# Substitutions in a nanobody against excinuclease ABC subunit C

The target, from bacterial excinuclease ABC subunit C: MFYVYILQSQKDKGLYIGYTNNLKKRIKEHQSGQVFATKGRSPMKLIHYQGFLSQKDALETEKYLKTTRGWERIHRMLNNTLK

The starting nanobody: QVQLVESGGGLVQAGGSLRLSCAASGRTSSLQLMGWFRQAQGKEREFVATIDRSGGSTYYTNSVKGRFTISRDDATNTVYLQMNSLKPEDTAIYYCAAGHFLSDDGGSDESNYAYWGQGTQVTVSS

The site includes a target strand carrying L15, Y16 and I17, a loop from V35 to R41, and a mostly helical stretch from K63 to E72. The nanobody's CDR3 lies against the strand and reaches target K66 and W71, while CDR2 meets target R41.

Numbering is sequential along each chain, with no antibody scheme, and all substitutions are in the nanobody. Every structure and outcome here is computed, and none is measured.

## H to L at position 100, L to Y at position 102

H100 rests against target W71, while L102 pairs its backbone with target L15 and touches target Y16 and R41. What do leucine and tyrosine do in their places?

The variant ranks about level with the start, which remains the running best. L100 still meets target W71. Y102 keeps the backbone pairing and hydrogen-bonds to target D12 and R41, but nanobody Q32 loses its bond to that arginine, so gains and losses may cancel.

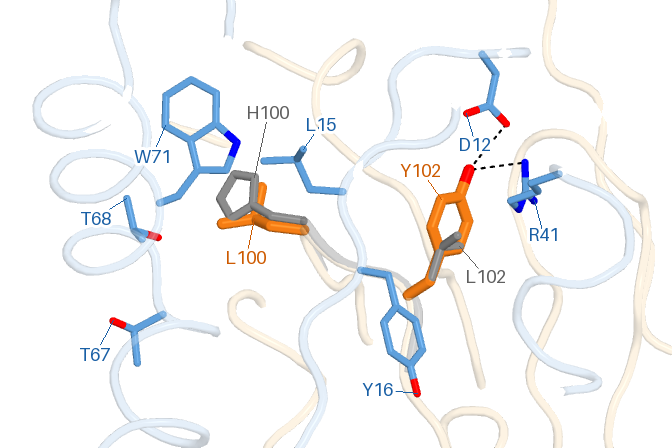
H to L at position 100 and L to Y at position 102, old side chains gray and new orange, with target residues including Y16, R41 and W71 in blue. Dashes in these pictures mark polar contacts in a single prediction; only those that persist from model to model count as bonds in the text.

## S to H at position 54

S54 hydrogen-bonds to target D12 and R41. How does histidine compare?

Predicted binding is essentially unchanged, and the substitution is not kept. H54 lies against target R41 without either bond, suggesting that those bonds matter little.

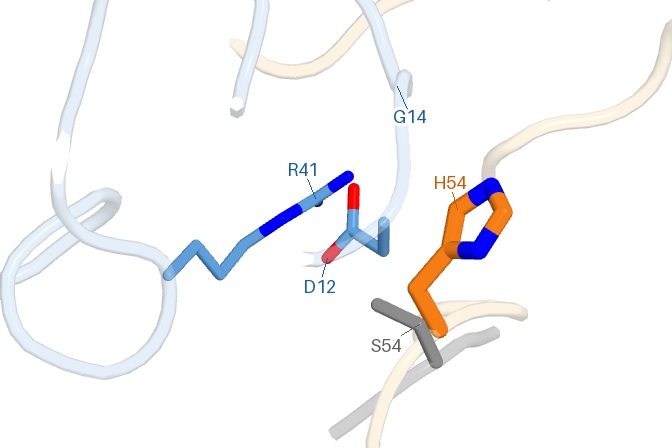
S to H at position 54, beside target D12, G14 and R41.

## S to G at position 54, S to W at position 103

S54 bonds to target D12 and R41, whereas S103 only grazes target Y16, A37 and K66. What happens with glycine and tryptophan?

This variant ranks worse than the start. G54 makes no lasting contact, and W103 reaches target F36. Glycine may loosen CDR2, or tryptophan may be too bulky here.

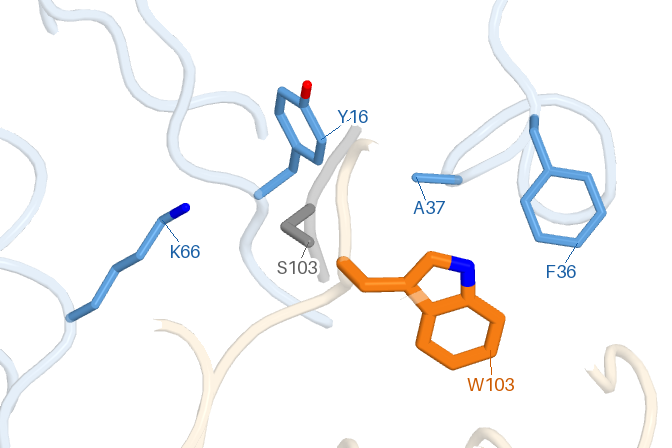
S to W at position 103, with target Y16, F36, A37 and K66.

## S to V at position 103

What if valine alone replaces S103, which lightly brushes target Y16, A37 and K66?

The substitution is predicted to boost binding greatly, and V103 enters the running best. Valine also makes only light contacts, now including target I17. Nanobody Y59 gains target F36, and nanobody F101 trades target I74 for I6. These shifts hardly explain so large a gain, but a β-branched side chain may steady CDR3 in an extended shape along the target strand.

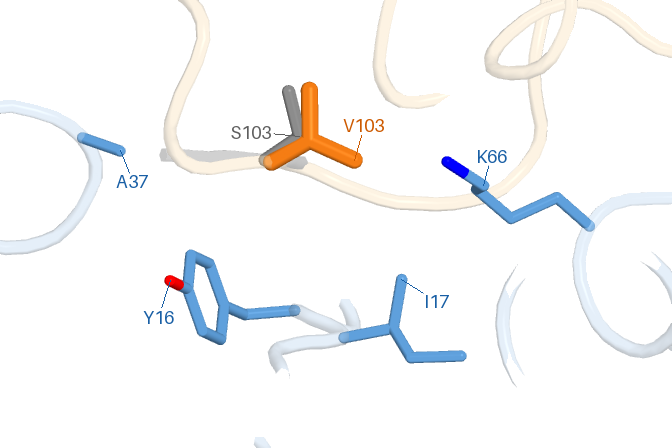
S to V at position 103, with target Y16, I17, A37 and K66.

## S to H at position 54, S to R at position 57

In the running best, S54 scarcely reaches target D12 and R41, and S57 sits against target F36. How do histidine and arginine fare?

The pair ranks better and is carried forward. H54 presses on target D12 and R41, while R57 hydrogen-bonds to the backbone of target F36, A37 and K39. Arginine's reach and multiple donors suit a loop's exposed carbonyls. Histidine's earlier neutral result hints that R57 matters more, though arginine is not tested alone.

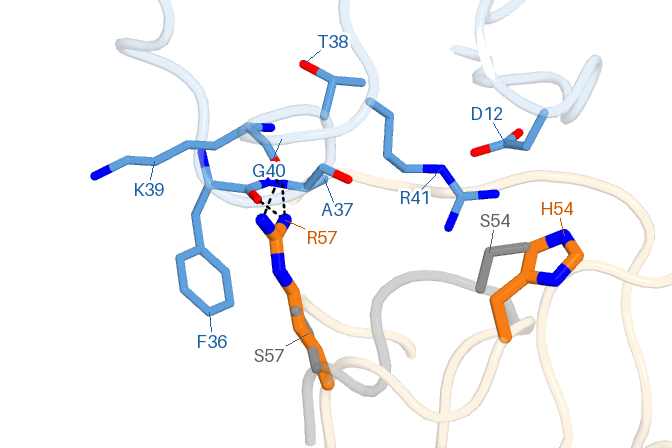
S to H at position 54 and S to R at position 57, with target D12 and F36 through R41.

## L to G at position 102, D to N at position 104

L102 now pairs with the backbone of target L15 and I17, while D104 bonds to target Y16 and forms a salt bridge with target R26. What follows from glycine and asparagine?

The variant is far less likely to bind, by the model, and has no reliable bound arrangement. Glycine removes side-chain packing and adds flexibility, while asparagine removes the charge. Either could be responsible.

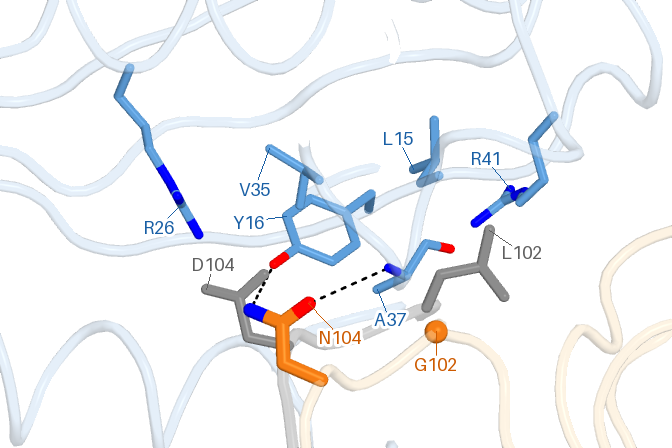
L to G at position 102 and D to N at position 104, near target L15, Y16, R26 and R41.

## R to N at position 57, H to V at position 100

R57 holds the target loop's backbone, and H100 touches target W71. How do asparagine and valine compare?

They rank far worse than the running best, and the nanobody's placement becomes uncertain. Asparagine may be too short to span the loop, and valine may cover the tryptophan ring poorly.

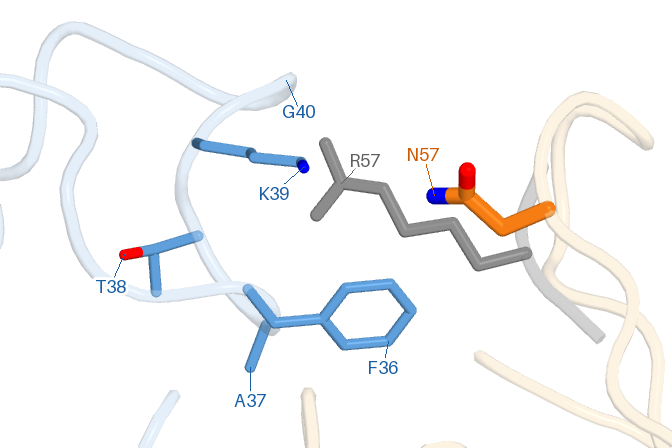
R to N at position 57, beside target F36 through G40.

## R to K at position 57, L to N at position 102

R57 bonds to three target loop residues, and the L102 side chain lies on target Y16 and R41. What is the effect of lysine and asparagine?

The pair is predicted to diminish binding sharply, leaving no trustworthy complex to inspect. Lysine keeps the charge but lacks arginine's spread of donors, and asparagine puts a polar group where leucine packs. Both are plausible costs.

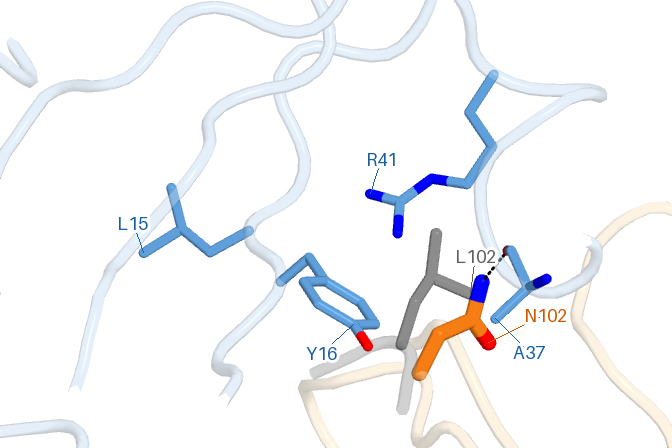
L to N at position 102, with target L15, Y16, A37 and R41.

## Q to Y at position 32, S to F at position 111

Q32 touches target G14 and hydrogen-bonds to target R41, while S111 meets target K63. What do two aromatic rings do here?

The variant is far inferior by the score. Y32 contacts target D12 and G14 but lacks the hydrogen bond, and F111 stays against target K63. Nanobody F101 also loses target I6 and Y16, so the added bulk may shift the central packing.

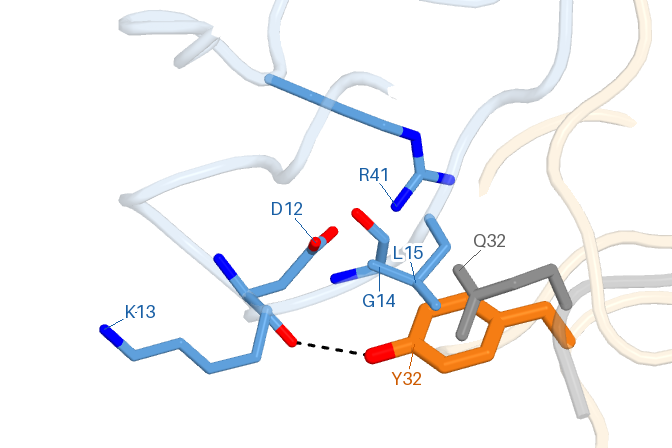
Q to Y at position 32, near target D12, G14 and R41.

## Q to H at position 32, S to V at position 111

With Q32 again on target G14 and R41, and S111 on target K63, how do histidine and valine perform?

They too rank far worse than the running best. H32 keeps target G14 and V111 keeps target K63, but the hydrogen bond and the same nanobody F101 contacts disappear. The pattern suggests a need for glutamine's bond, a small polar residue at 111, or both.

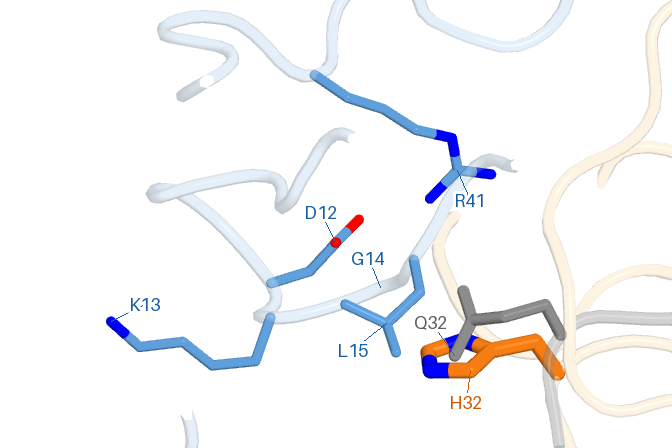
Q to H at position 32, near target D12, G14 and R41.

## F to V at position 101, D to M at position 104

F101 nestles among target I6, L15, Y16, I17, K66 and W71, and D104 engages target Y16 and R26. What comes of valine and methionine?

By the model, binding becomes much less likely, and no dependable pose emerges. Valine probably underfills this largely hydrophobic pocket, and methionine cannot form the salt bridge. Their effects cannot be separated.

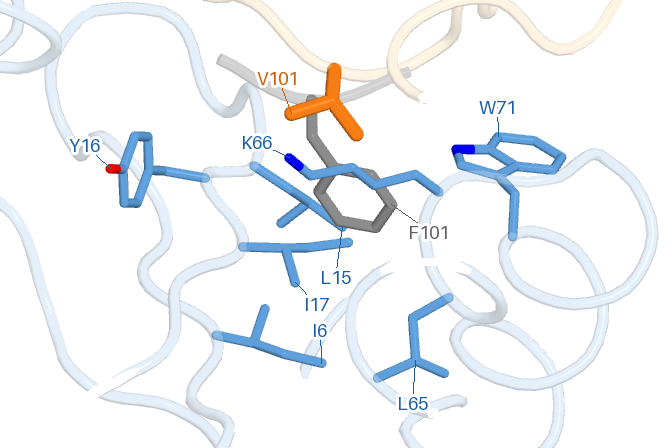
F to V at position 101, among target I6, L15, I17, K66 and W71.

## S to T at position 30, Y to D at position 115

S30 lies against target W71, and Y115 skims target T68 and W71. Where do threonine and aspartate leave the design?

It ranks far worse. T30 keeps its contact, and D115 grazes only target T68. Nanobody R27 gains target W71 and E72, while nanobody Q32, R57 and F101 each lose a contact. The interface may shift, but the contacts give no clear cause.

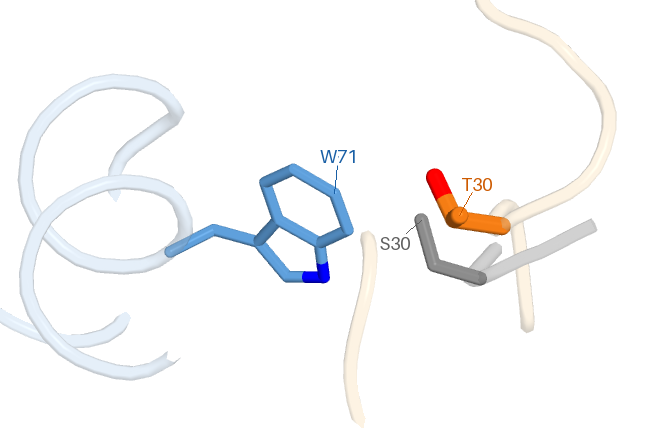
S to T at position 30, beside target W71.

## R to Y at position 57, H to S at position 100

What happens when tyrosine replaces R57 on the target loop and serine replaces H100 against target W71?

The result is far inferior by the score, with no well-defined placement. Tyrosine cannot reproduce arginine's set of backbone bonds, and serine offers the tryptophan little surface, so either may contribute.

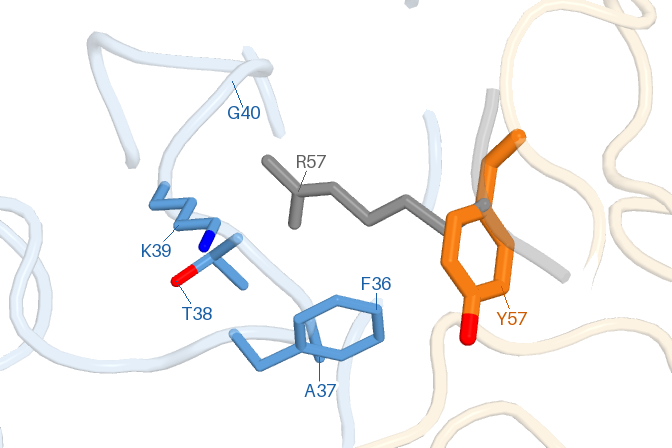
R to Y at position 57, beside target F36 through G40.

## R to N at position 53, V to L at position 103

R53 has only glancing contact with target R41, as does V103 with target Y16, I17, A37 and K66. How do asparagine and leucine fare?

Together they are predicted to diminish binding greatly. N53 gains a hydrogen bond to target R41, but L103 brushes only target A37, and nanobody F101 loses target I6. Leucine lacks β-branching, which fits the proposed shaping role for valine, although position 53 could also matter.

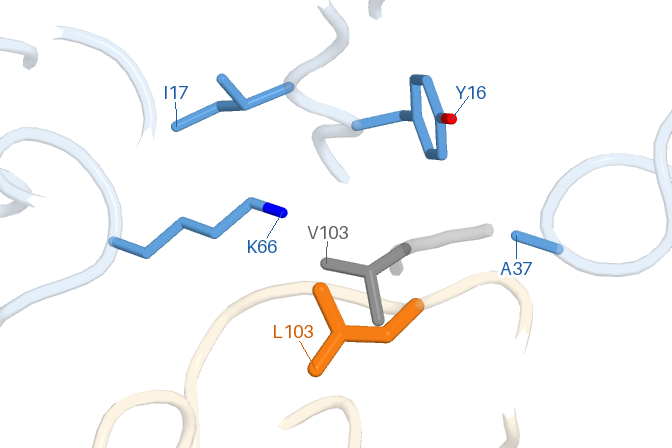
V to L at position 103, with target Y16, I17, A37 and K66.

## S to L at position 30, R to L at position 57

S30 touches target W71, and R57 bonds to target F36, A37 and K39. What does leucine do at both positions?

The variant ranks worse and is set aside. L30 still meets target W71, and L57 rests on target F36 and A37 without the backbone bonds, a likely cost. A defined complex survives without R57, hinting that the partner substitutions contribute to the larger losses with N57, K57 and Y57.

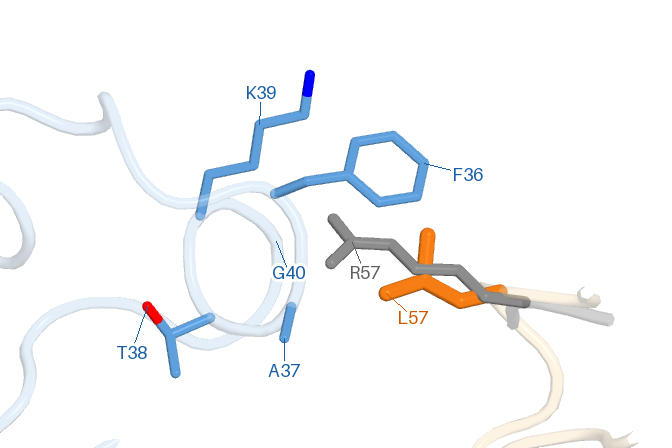
R to L at position 57, beside target F36 through G40.

## Y to Q at position 59, N to D at position 112

Y59 leans on target F36, and N112 hydrogen-bonds to target K66. How do glutamine and aspartate compare?

This variant is superior by the score and becomes the running best. Q59 has no persistent target contact, while D112 forms a salt bridge with target K66. Pairing opposite charges plausibly outweighs the lost ring contact, though neither substitution is tested alone.

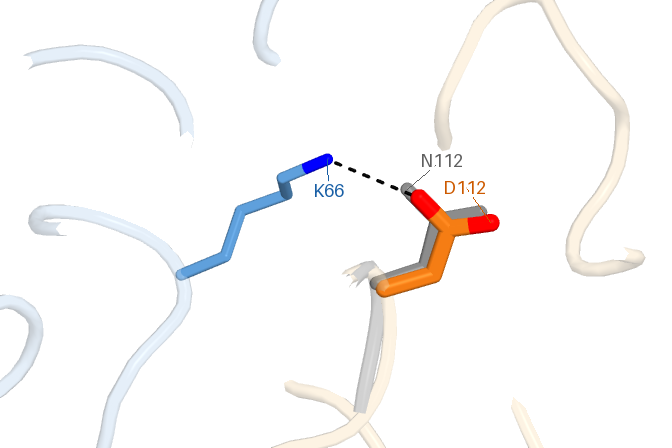
N to D at position 112, beside target K66.

## F to Y at position 101

F101 now sits among target I6, L15, I17, K66 and W71. What does adding a hydroxyl do?

The ranking hardly moves, so phenylalanine stays. Y101 keeps all these contacts except target I6, suggesting that the pocket accepts either ring and gains nothing from the hydroxyl.

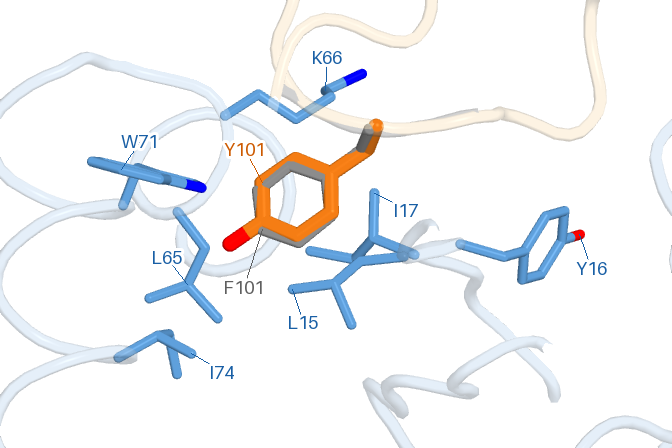
F to Y at position 101, among target L15, I17, K66 and W71.

## D to E at position 52, G to L at position 55

D52 now only just reaches target R41, and G55 has no regular target partner. What changes with glutamate and leucine?

The variant is more likely to bind, by the model, and both substitutions are kept. E52 forms a salt bridge with target R41, L55 covers target G40 and R41, and nanobody R53 gains a backbone hydrogen bond to that arginine. Glutamate's extra reach and leucine's nonpolar surface may both help.

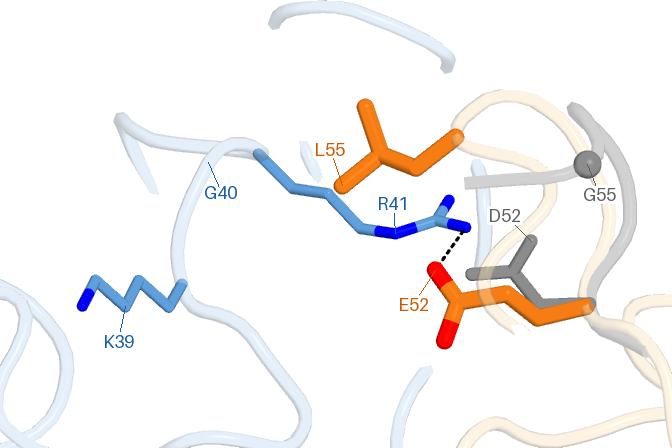
D to E at position 52 and G to L at position 55, with the old nanobody overlaid on the new pose beside target K39, G40 and R41.

## The resulting design and what the target favors

The best design overall: QVQLVESGGGLVQAGGSLRLSCAASGRTSSLQLMGWFRQAQGKEREFVATIERHLGRTQYTNSVKGRFTISRDDATNTVYLQMNSLKPEDTAIYYCAAGHFLVDDGGSDESDYAYWGQGTQVTVSS

It carries E52, H54, L55, R57, Q59, V103 and D112, and ranks far better than the start, with a confidently predicted interface.

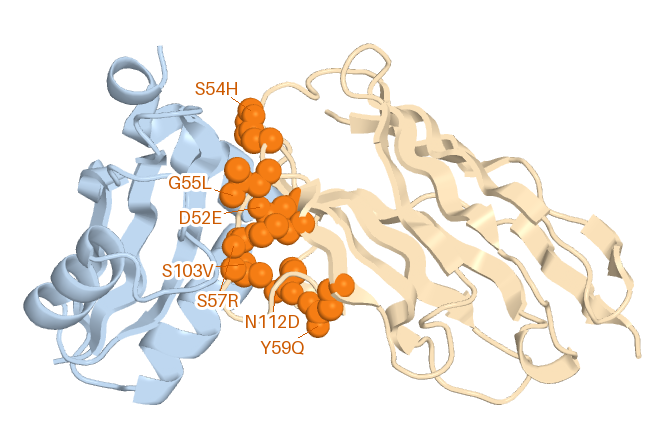
The whole final complex, with the target pale blue, the nanobody pale orange and side chains that differ from the start as orange spheres.

The predictions favor a CDR3 that pairs with the backbone of target L15 and I17. It needs an aromatic ring at 101, a substantial packing residue such as leucine or tyrosine at 102, and valine at 103, the only substitution to give a gain on its own. Histidine or leucine at 100 appears to suit target W71.

Around this core, the favored design sets acidic residues against the target's positive charges: D104 with target R26, D112 with target K66, and E52 with target R41. Nanobody R57 bonds to the target loop's backbone, while H54 and L55 pack around target R41.

The predictions argue against trading away R57, putting small residues at 100 to 102, enlarging 103 or 111, neutralizing 104, or replacing Q32. These warnings all come from paired substitutions, so each is less certain for a single position.